Designing a Minibinder Against a MarR Family Regulator

The surface covered by this binder was mostly helical, with a patch of aromatic and aliphatic side chains beside a region rich in arginine. It belonged to a DNA-binding MarR family transcriptional regulator from Micrococcaceae. The binder was a miniprotein of 66 residues with three helices.

Target sequence: MHSQPSDSADLGDLFHAAFRGLRRTWAEQLAPWEMTPHQWRALMTLMRRRPAGDTKAGSLMAPEDPSAREPMRLKDLAERLRIAPRSATEVVDQLEAKGLVRRDPDPTDRRATLVAATAAGQELFAKISAERRGKSSEYFGRLSTEDRAELARILGQLGD

Starting binder sequence: DAVEEFREELNDFRVFLLEHVPEGDEEGEKEVEDVYDYAYENGDGSSESTSLFYPFFYKLYFLLNQ

Co-folded model of the target and the binder:
């Protein structure tokens, strides 16, 4: 049997409230781009793939865009997103309709579909990512330098 | 419903943390995925689940201050 002090805000609730505030900022950032959270998660996952050209250095068929990422099977994308295959197909349909991703047959297995970000998708990903990092820094910038230092000190005690 | 909203929140945080993990840092990515998996498996959207966001916020703060 225990009781909780009524004066202390529960730190879990406070951290969750802070994250919800930050998450709201992210949602607002996506709206002007007409990007849903599901679409963003998929594009991000495709952009975290290893570079397409690294394994083919010296190859005559090396991609012209060094930022290009290795394609991903649609089935694997669904698994990485932690969603049903049908849902992944719907998100990819939406992104393809916007010109942000493309589908190609897998040359090693004609029944499999490969998905990759297009050049337009890569460019949009970079713009949105830069904006999100900037807004996150602004969010914590609400705290004074003294308060940020104290928060860092306290969090350091918890992280070990 | 509360469970679905909780899971959407977690996935948004997972993606946001991954944005700040250095490219090619597989251990950093695994750490984010481990935090996500734990919260996904153990949370139900109740007020007791709010503590599952501590690891996300902690990781985010240190990633932003690297």

All structures and binding outcomes described here were computed, and none was measured.

In the starting design, the binder's first helix lay across target residues including R23, W26, W40 and R41. Its second helix presented acidic side chains to the target's R48 and R82, and its third brought aromatic rings against the target's F15, F19 and F140. Each mutant carried one edit and was compared with the best design so far.

1. The edit L to K at position 63 was computed to be favorable, and it was carried forward. Neither side chain at this third-helix position had a lasting contact with the target, but the binder shifted its pose. Binder E9, V21 and Y40 settled against target F19, R48 and R82, respectively, while binder F53 left target H16. Lysine suits an exposed site better than leucine and may have encouraged the new arrangement, though any such effect was indirect.

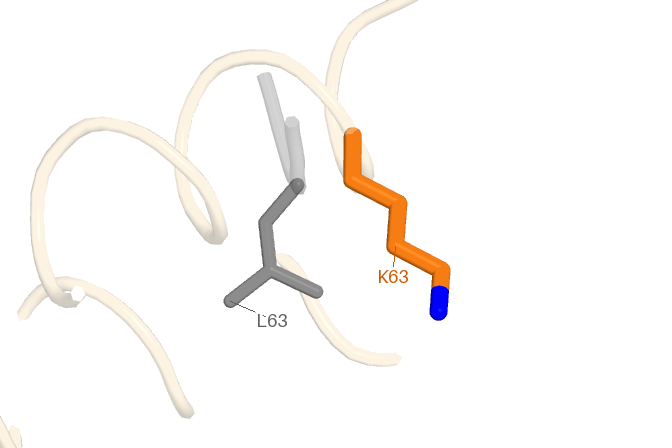
L to K at position 63, with the old side chain gray and the new one orange; target residues, blue in close-ups, are too distant to appear here. Each close-up shows one of several predicted models, with close polar atoms joined by dashes; some don't hold up in repeat predictions, and the text doesn't count them.

2. Changing N to Q at position 65 was computed to be neutral, and the edit was not kept. Near the end of the third helix, neither the shorter amide nor the longer one engaged the target steadily. Elsewhere, binder V21 eased away from target R48 at no evident cost.

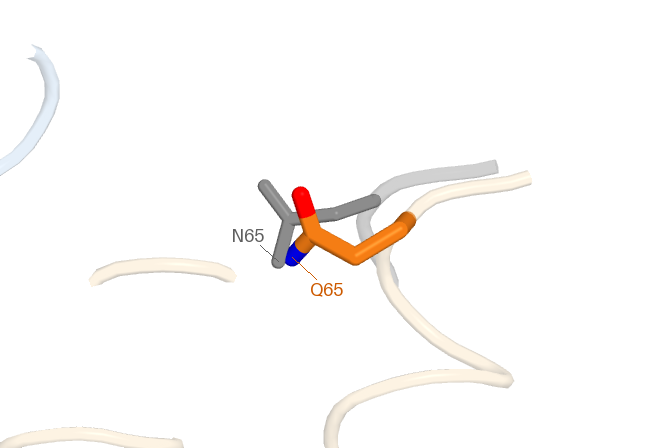
N to Q at position 65, with no target residue near enough to be drawn.

3. For Y to F at position 58, the computed outcome was about unchanged, so tyrosine stayed. In the shifted pose, this third-helix ring sat among target F15, A18, F19 and F140. Phenylalanine preserved those contacts but lost the hydrogen bonds to the backbone of A18 and F19, suggesting that the ring mattered more than its hydroxyl.

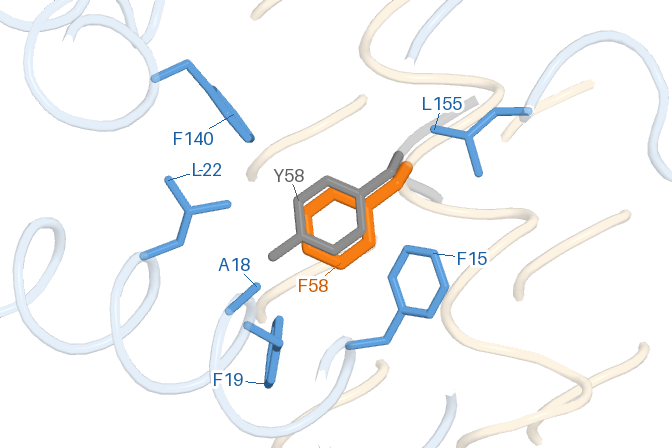
Y to F at position 58, among target F15, A18, F19, L22, F140 and L155.

4. The mutant with F to Y at position 16 was computed to be unfavorable and was set aside. Either ring, projecting from the first helix, touched target L22, W26 and S136. The added hydroxyl found no hydrogen bond with the target, and binder F13 lost contact with target W26. An unpartnered polar group in a largely nonpolar site was a plausible cause.

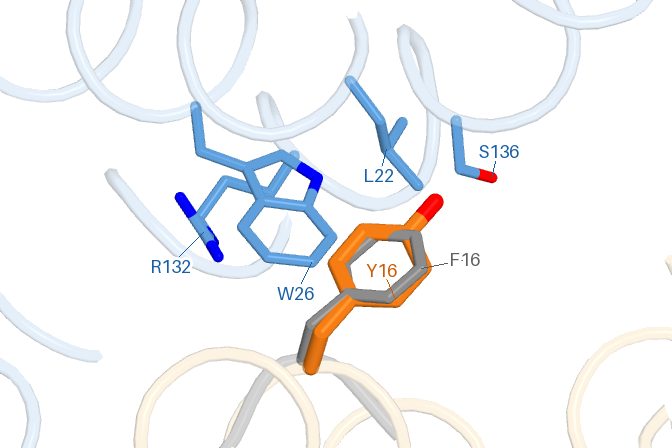
F to Y at position 16, with target L22, W26, R132 and S136.

5. Editing Y to F at position 54 made no appreciable computed difference, and the best design so far stood. Tyrosine on the third helix rested against target F15, H16 and F19, while phenylalanine retained H16 and F19. The hydroxyl appeared dispensable here.

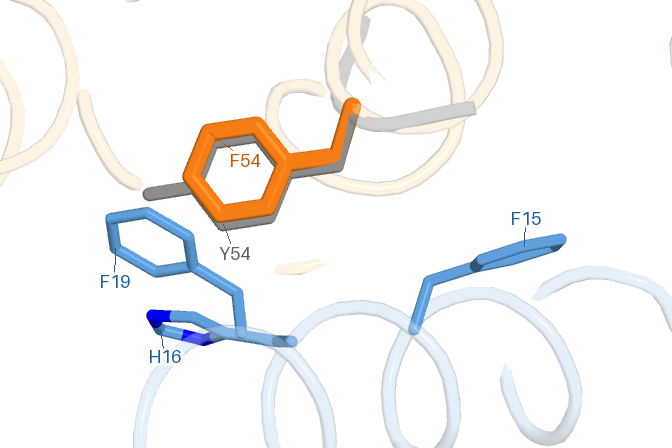
Y to F at position 54, beside target F15, H16 and F19.

6. The edit E to I at position 41 was computed to be unfavorable. This second-helix glutamate had formed a salt bridge with target R82, whereas isoleucine had no persistent partner on the target. Removing a negative charge beside an arginine probably accounted for the decline, and glutamate was retained.

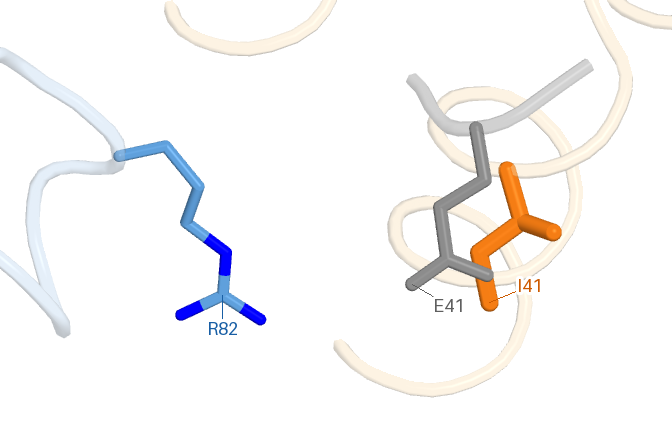
E to I at position 41, near target R82.

7. Changing Y to D at position 36 was computed to be strongly unfavorable, and the mutant was dropped. The second-helix tyrosine had lain against target R82. With aspartate, the binder could not be placed reliably, so its new contacts were unknown. An acid might seem a natural partner for arginine, but it apparently could not replace the broad ring, which may also have supported the binder's fold.

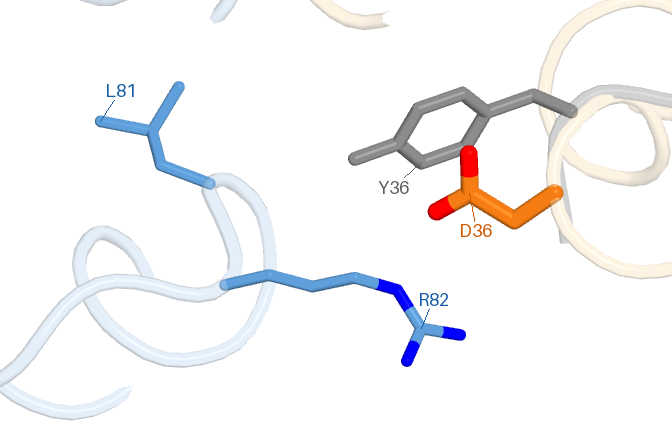
Y to D at position 36, with the mutant laid onto the earlier design's pose beside target L81 and R82.

8. With F to M at position 16, the computed outcome was favorable, and this mutant became the best design so far. Methionine kept the contacts with target L22 and W26, gave up S136, and reached F19 and R23. Nearby, binder V15 came against target W26, binder E19 formed a hydrogen bond to that tryptophan, and binder H20 met target S136. The flexible, nonpolar chain may have let the first helix seat itself better.

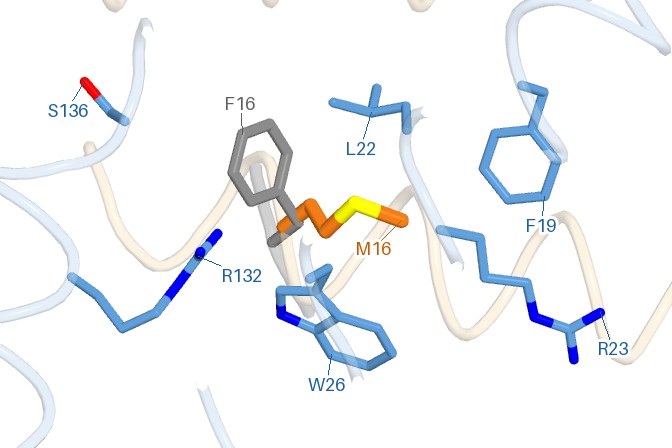
F to M at position 16, with target F19, L22, R23, W26, R132 and S136.

9. Shortening E to D at position 33 was computed to be unfavorable, so glutamate remained. On the second helix it had only grazed target R80, and aspartate made no sustained contact. The salt bridge from binder E41 to target R82 also disappeared, as did the hydrogen bond from binder N11 to the backbone of target L81. These losses may have mattered, since the direct contact explained little.

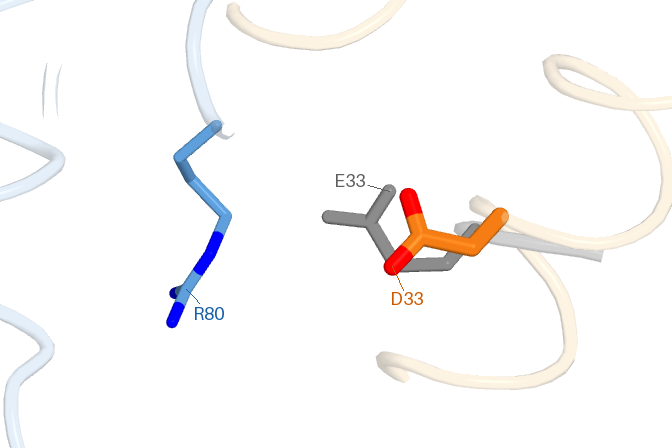
E to D at position 33, near target R80.

10. The edit V to T at position 15 was computed to be unfavorable and was not adopted. Valine on the first helix touched target W26 and R41. Threonine kept both and added M44, although binder E19 lost its own contact with that methionine. Because valine and threonine are similar in shape, the likely cost was putting a hydroxyl where a methyl group had been sheltered.

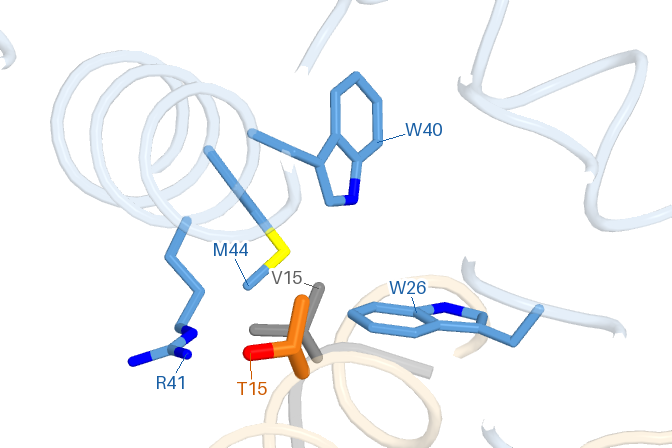
V to T at position 15, among target W26, W40, R41 and M44.

11. Changing N to K at position 11 was computed to be favorable, and lysine joined the retained edits. The first-helix asparagine had touched target R41 and hydrogen-bonded to the backbone of L81. Lysine lay along both R41 and R82 and bonded to the backbone of R82, while binder R14 gained a hydrogen bond to target T45. Its long reach seemed to outweigh the drawback of a positive charge among arginines.

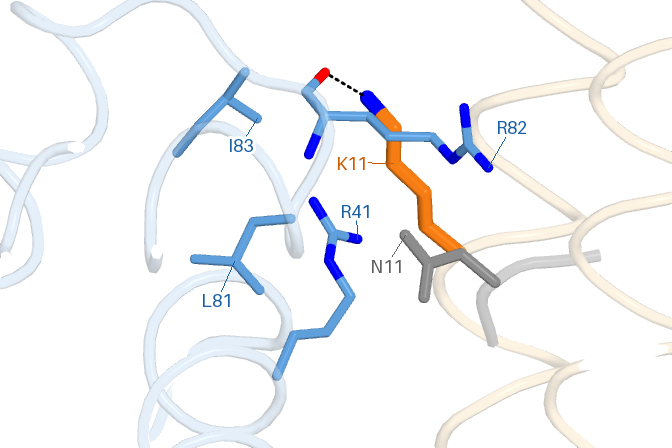
N to K at position 11, with target R41, L81, R82 and I83.

12. For S to M at position 51, the computed result was unfavorable, and serine stayed. This third-helix serine only brushed target A9 and G12, whereas methionine pressed against L11 and G12. Meanwhile, binder K11 lost its close fit against target R82, and binder R14 lost its bond to target T45. Extra bulk here may have disturbed the fit elsewhere.

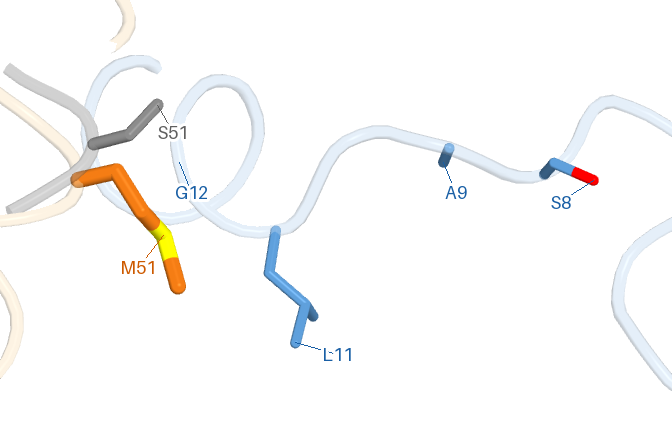
S to M at position 51, beside target S8, A9, L11 and G12.

13. The mutant with E to D at position 19 was computed to be strongly unfavorable and was discarded. From the first helix, glutamate had hydrogen-bonded to target W26 and W40, touched M44 and formed a salt bridge with R132. Aspartate kept the salt bridge but lost the tryptophans and M44. Charge alone thus appeared insufficient: the carboxylate probably needed the extra methylene to reach the indole NH groups.

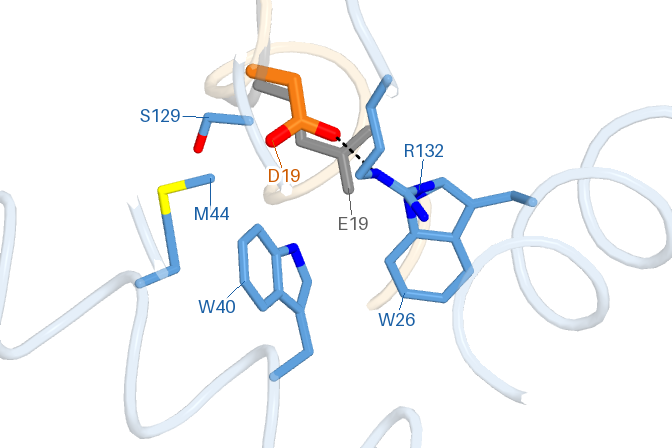
E to D at position 19, with target W26, W40, M44, S129 and R132.

14. Editing S to T at position 51 was computed to be unfavorable, leaving the best design so far in place. Threonine skimmed target S8 and G12, much as serine had skimmed A9 and G12. Farther away, binder E9 and F13 drew back from target R23. Together with the methionine result, this suggested a preference for a small residue, though the faint local contacts did not show why.

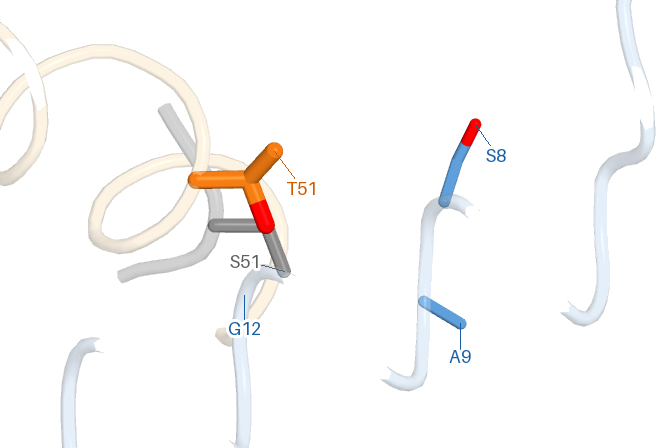
S to T at position 51, near target S8, A9 and G12.

15. The edit M to W at position 16 was computed to be neutral, so methionine was kept. Tryptophan held on to target L22 and W26, exchanged F19 and R23 for F140, and hydrogen-bonded to S136. The site could evidently accept a large ring. Unlike the tyrosine tried earlier, tryptophan found a partner for its polar group, which may have offset the lost contacts.

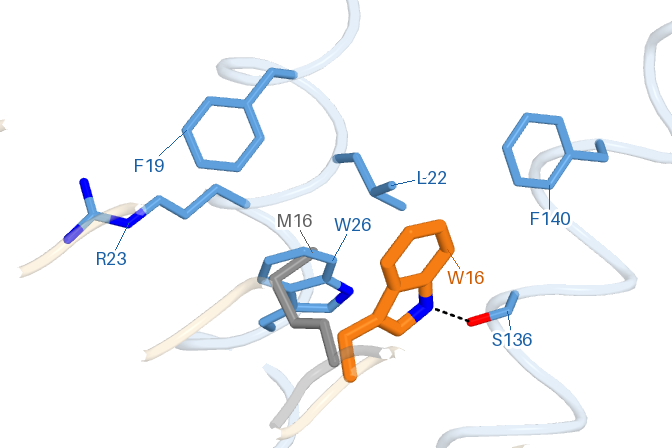
M to W at position 16, among target F19, L22, R23, W26, S136 and F140.

16. With Y to L at position 54, the computed outcome was unfavorable, and tyrosine remained. Leucine touched the same target residues, F15, H16 and F19, so a change of partners could not explain the result. Since phenylalanine had been tolerated, a flat aromatic face probably covered this patch better than a branched aliphatic chain.

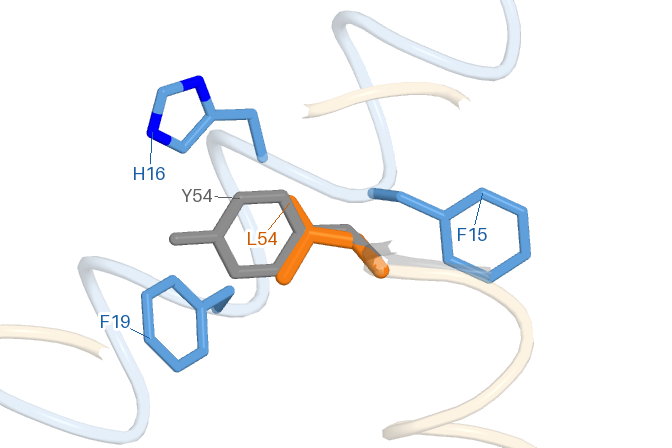
Y to L at position 54, against target F15, H16 and F19.

17. Changing N to W at position 65 was computed to be unfavorable, and the edit was left behind. By this stage asparagine touched target F140, and tryptophan extended the contact to S137 and R148. However, binder F57 parted from target F19, and binder Y58 lost its hydrogen bond to target Y139 while gaining others to the target backbone. Glutamine had been tolerated earlier, so the much larger ring may have displaced the third helix.

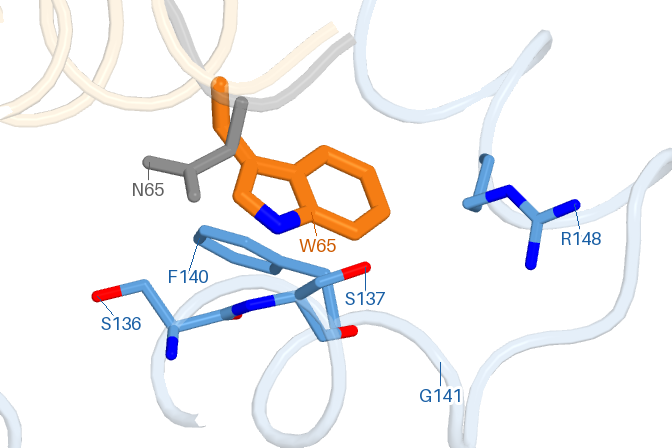
N to W at position 65, with target S136, S137, F140, G141 and R148.

18. The edit K to S at position 11 was computed to be unfavorable, so lysine stayed. Serine still touched target R41 but neither lay against R82 nor bonded to its backbone, and binder V15 lost target W40. Both shorter residues at this position had fared worse than lysine, supporting the inference that reach mattered.

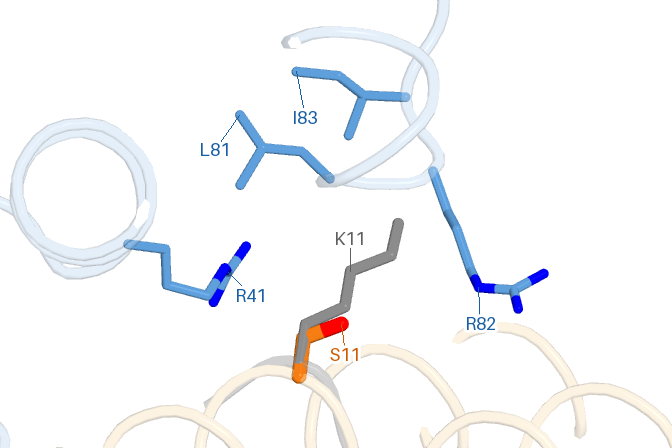
K to S at position 11, beside target R41, L81, R82 and I83.

19. The mutant with Y to F at position 40 was computed to be neutral and was not taken forward. Either ring on the second helix leaned against target R82, suggesting that the hydroxyl added little.

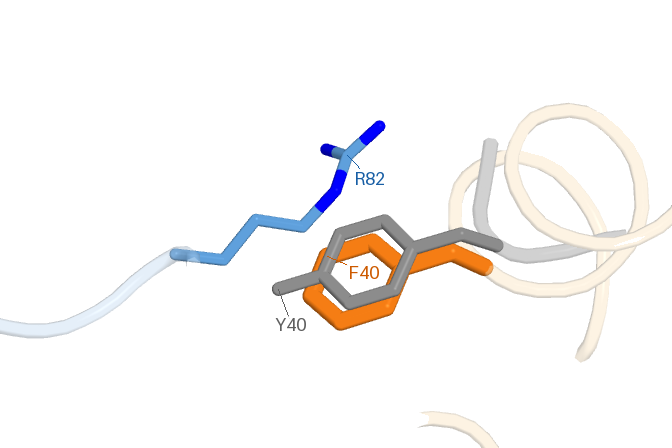
Y to F at position 40, next to target R82.

The best design overall was mutant 11, which combined L to K at position 63, F to M at position 16 and N to K at position 11. It was computed to be far more favorable than the starting design, and its interface was predicted with confidence.

Final binder sequence: DAVEEFREELKDFRVMLLEHVPEGDEEGEKEVEDVYDYAYENGDGSSESTSLFYPFFYKLYFKLNQ

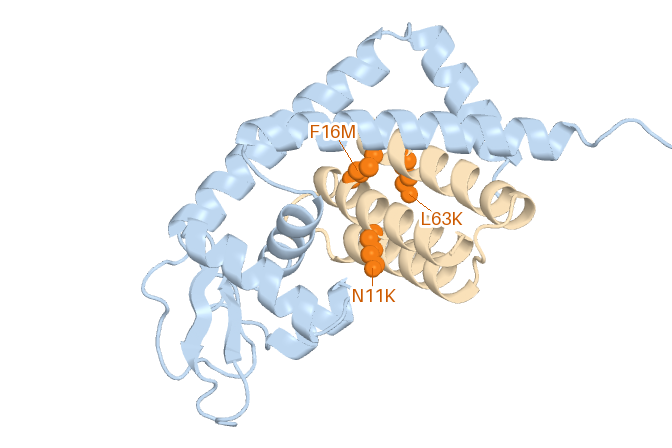
The whole final complex, with the target pale blue, the binder pale orange and the side chains that differ from the start as orange spheres.

On the binder's first helix, the predictions favored side chains with suitable reach: glutamate at position 19 to span target W26, W40 and R132, and lysine at position 11 to meet the backbone of target R82. Between them, they favored nonpolar valine at position 15 and methionine at position 16, where tryptophan did about as well.

Facing target R80 and R82, the predictions favored glutamates at binder positions 33 and 41 and tyrosine at 36, with either tyrosine or phenylalanine at 40. Against the patch around target F15 and F19, aromatic rings at binder positions 54 and 58 served with or without a hydroxyl. Serine was preferred at position 51, and lysine over leucine at position 63, away from direct contact.

The edits to avoid most, according to the predictions, were aspartate at binder positions 19 and 36. Also disfavored were shorter side chains at 11 and 33, threonine at 15, tyrosine at 16, isoleucine at 41, leucine at 54, added bulk at 51 and tryptophan at 65, even where the new side chain touched more of the target.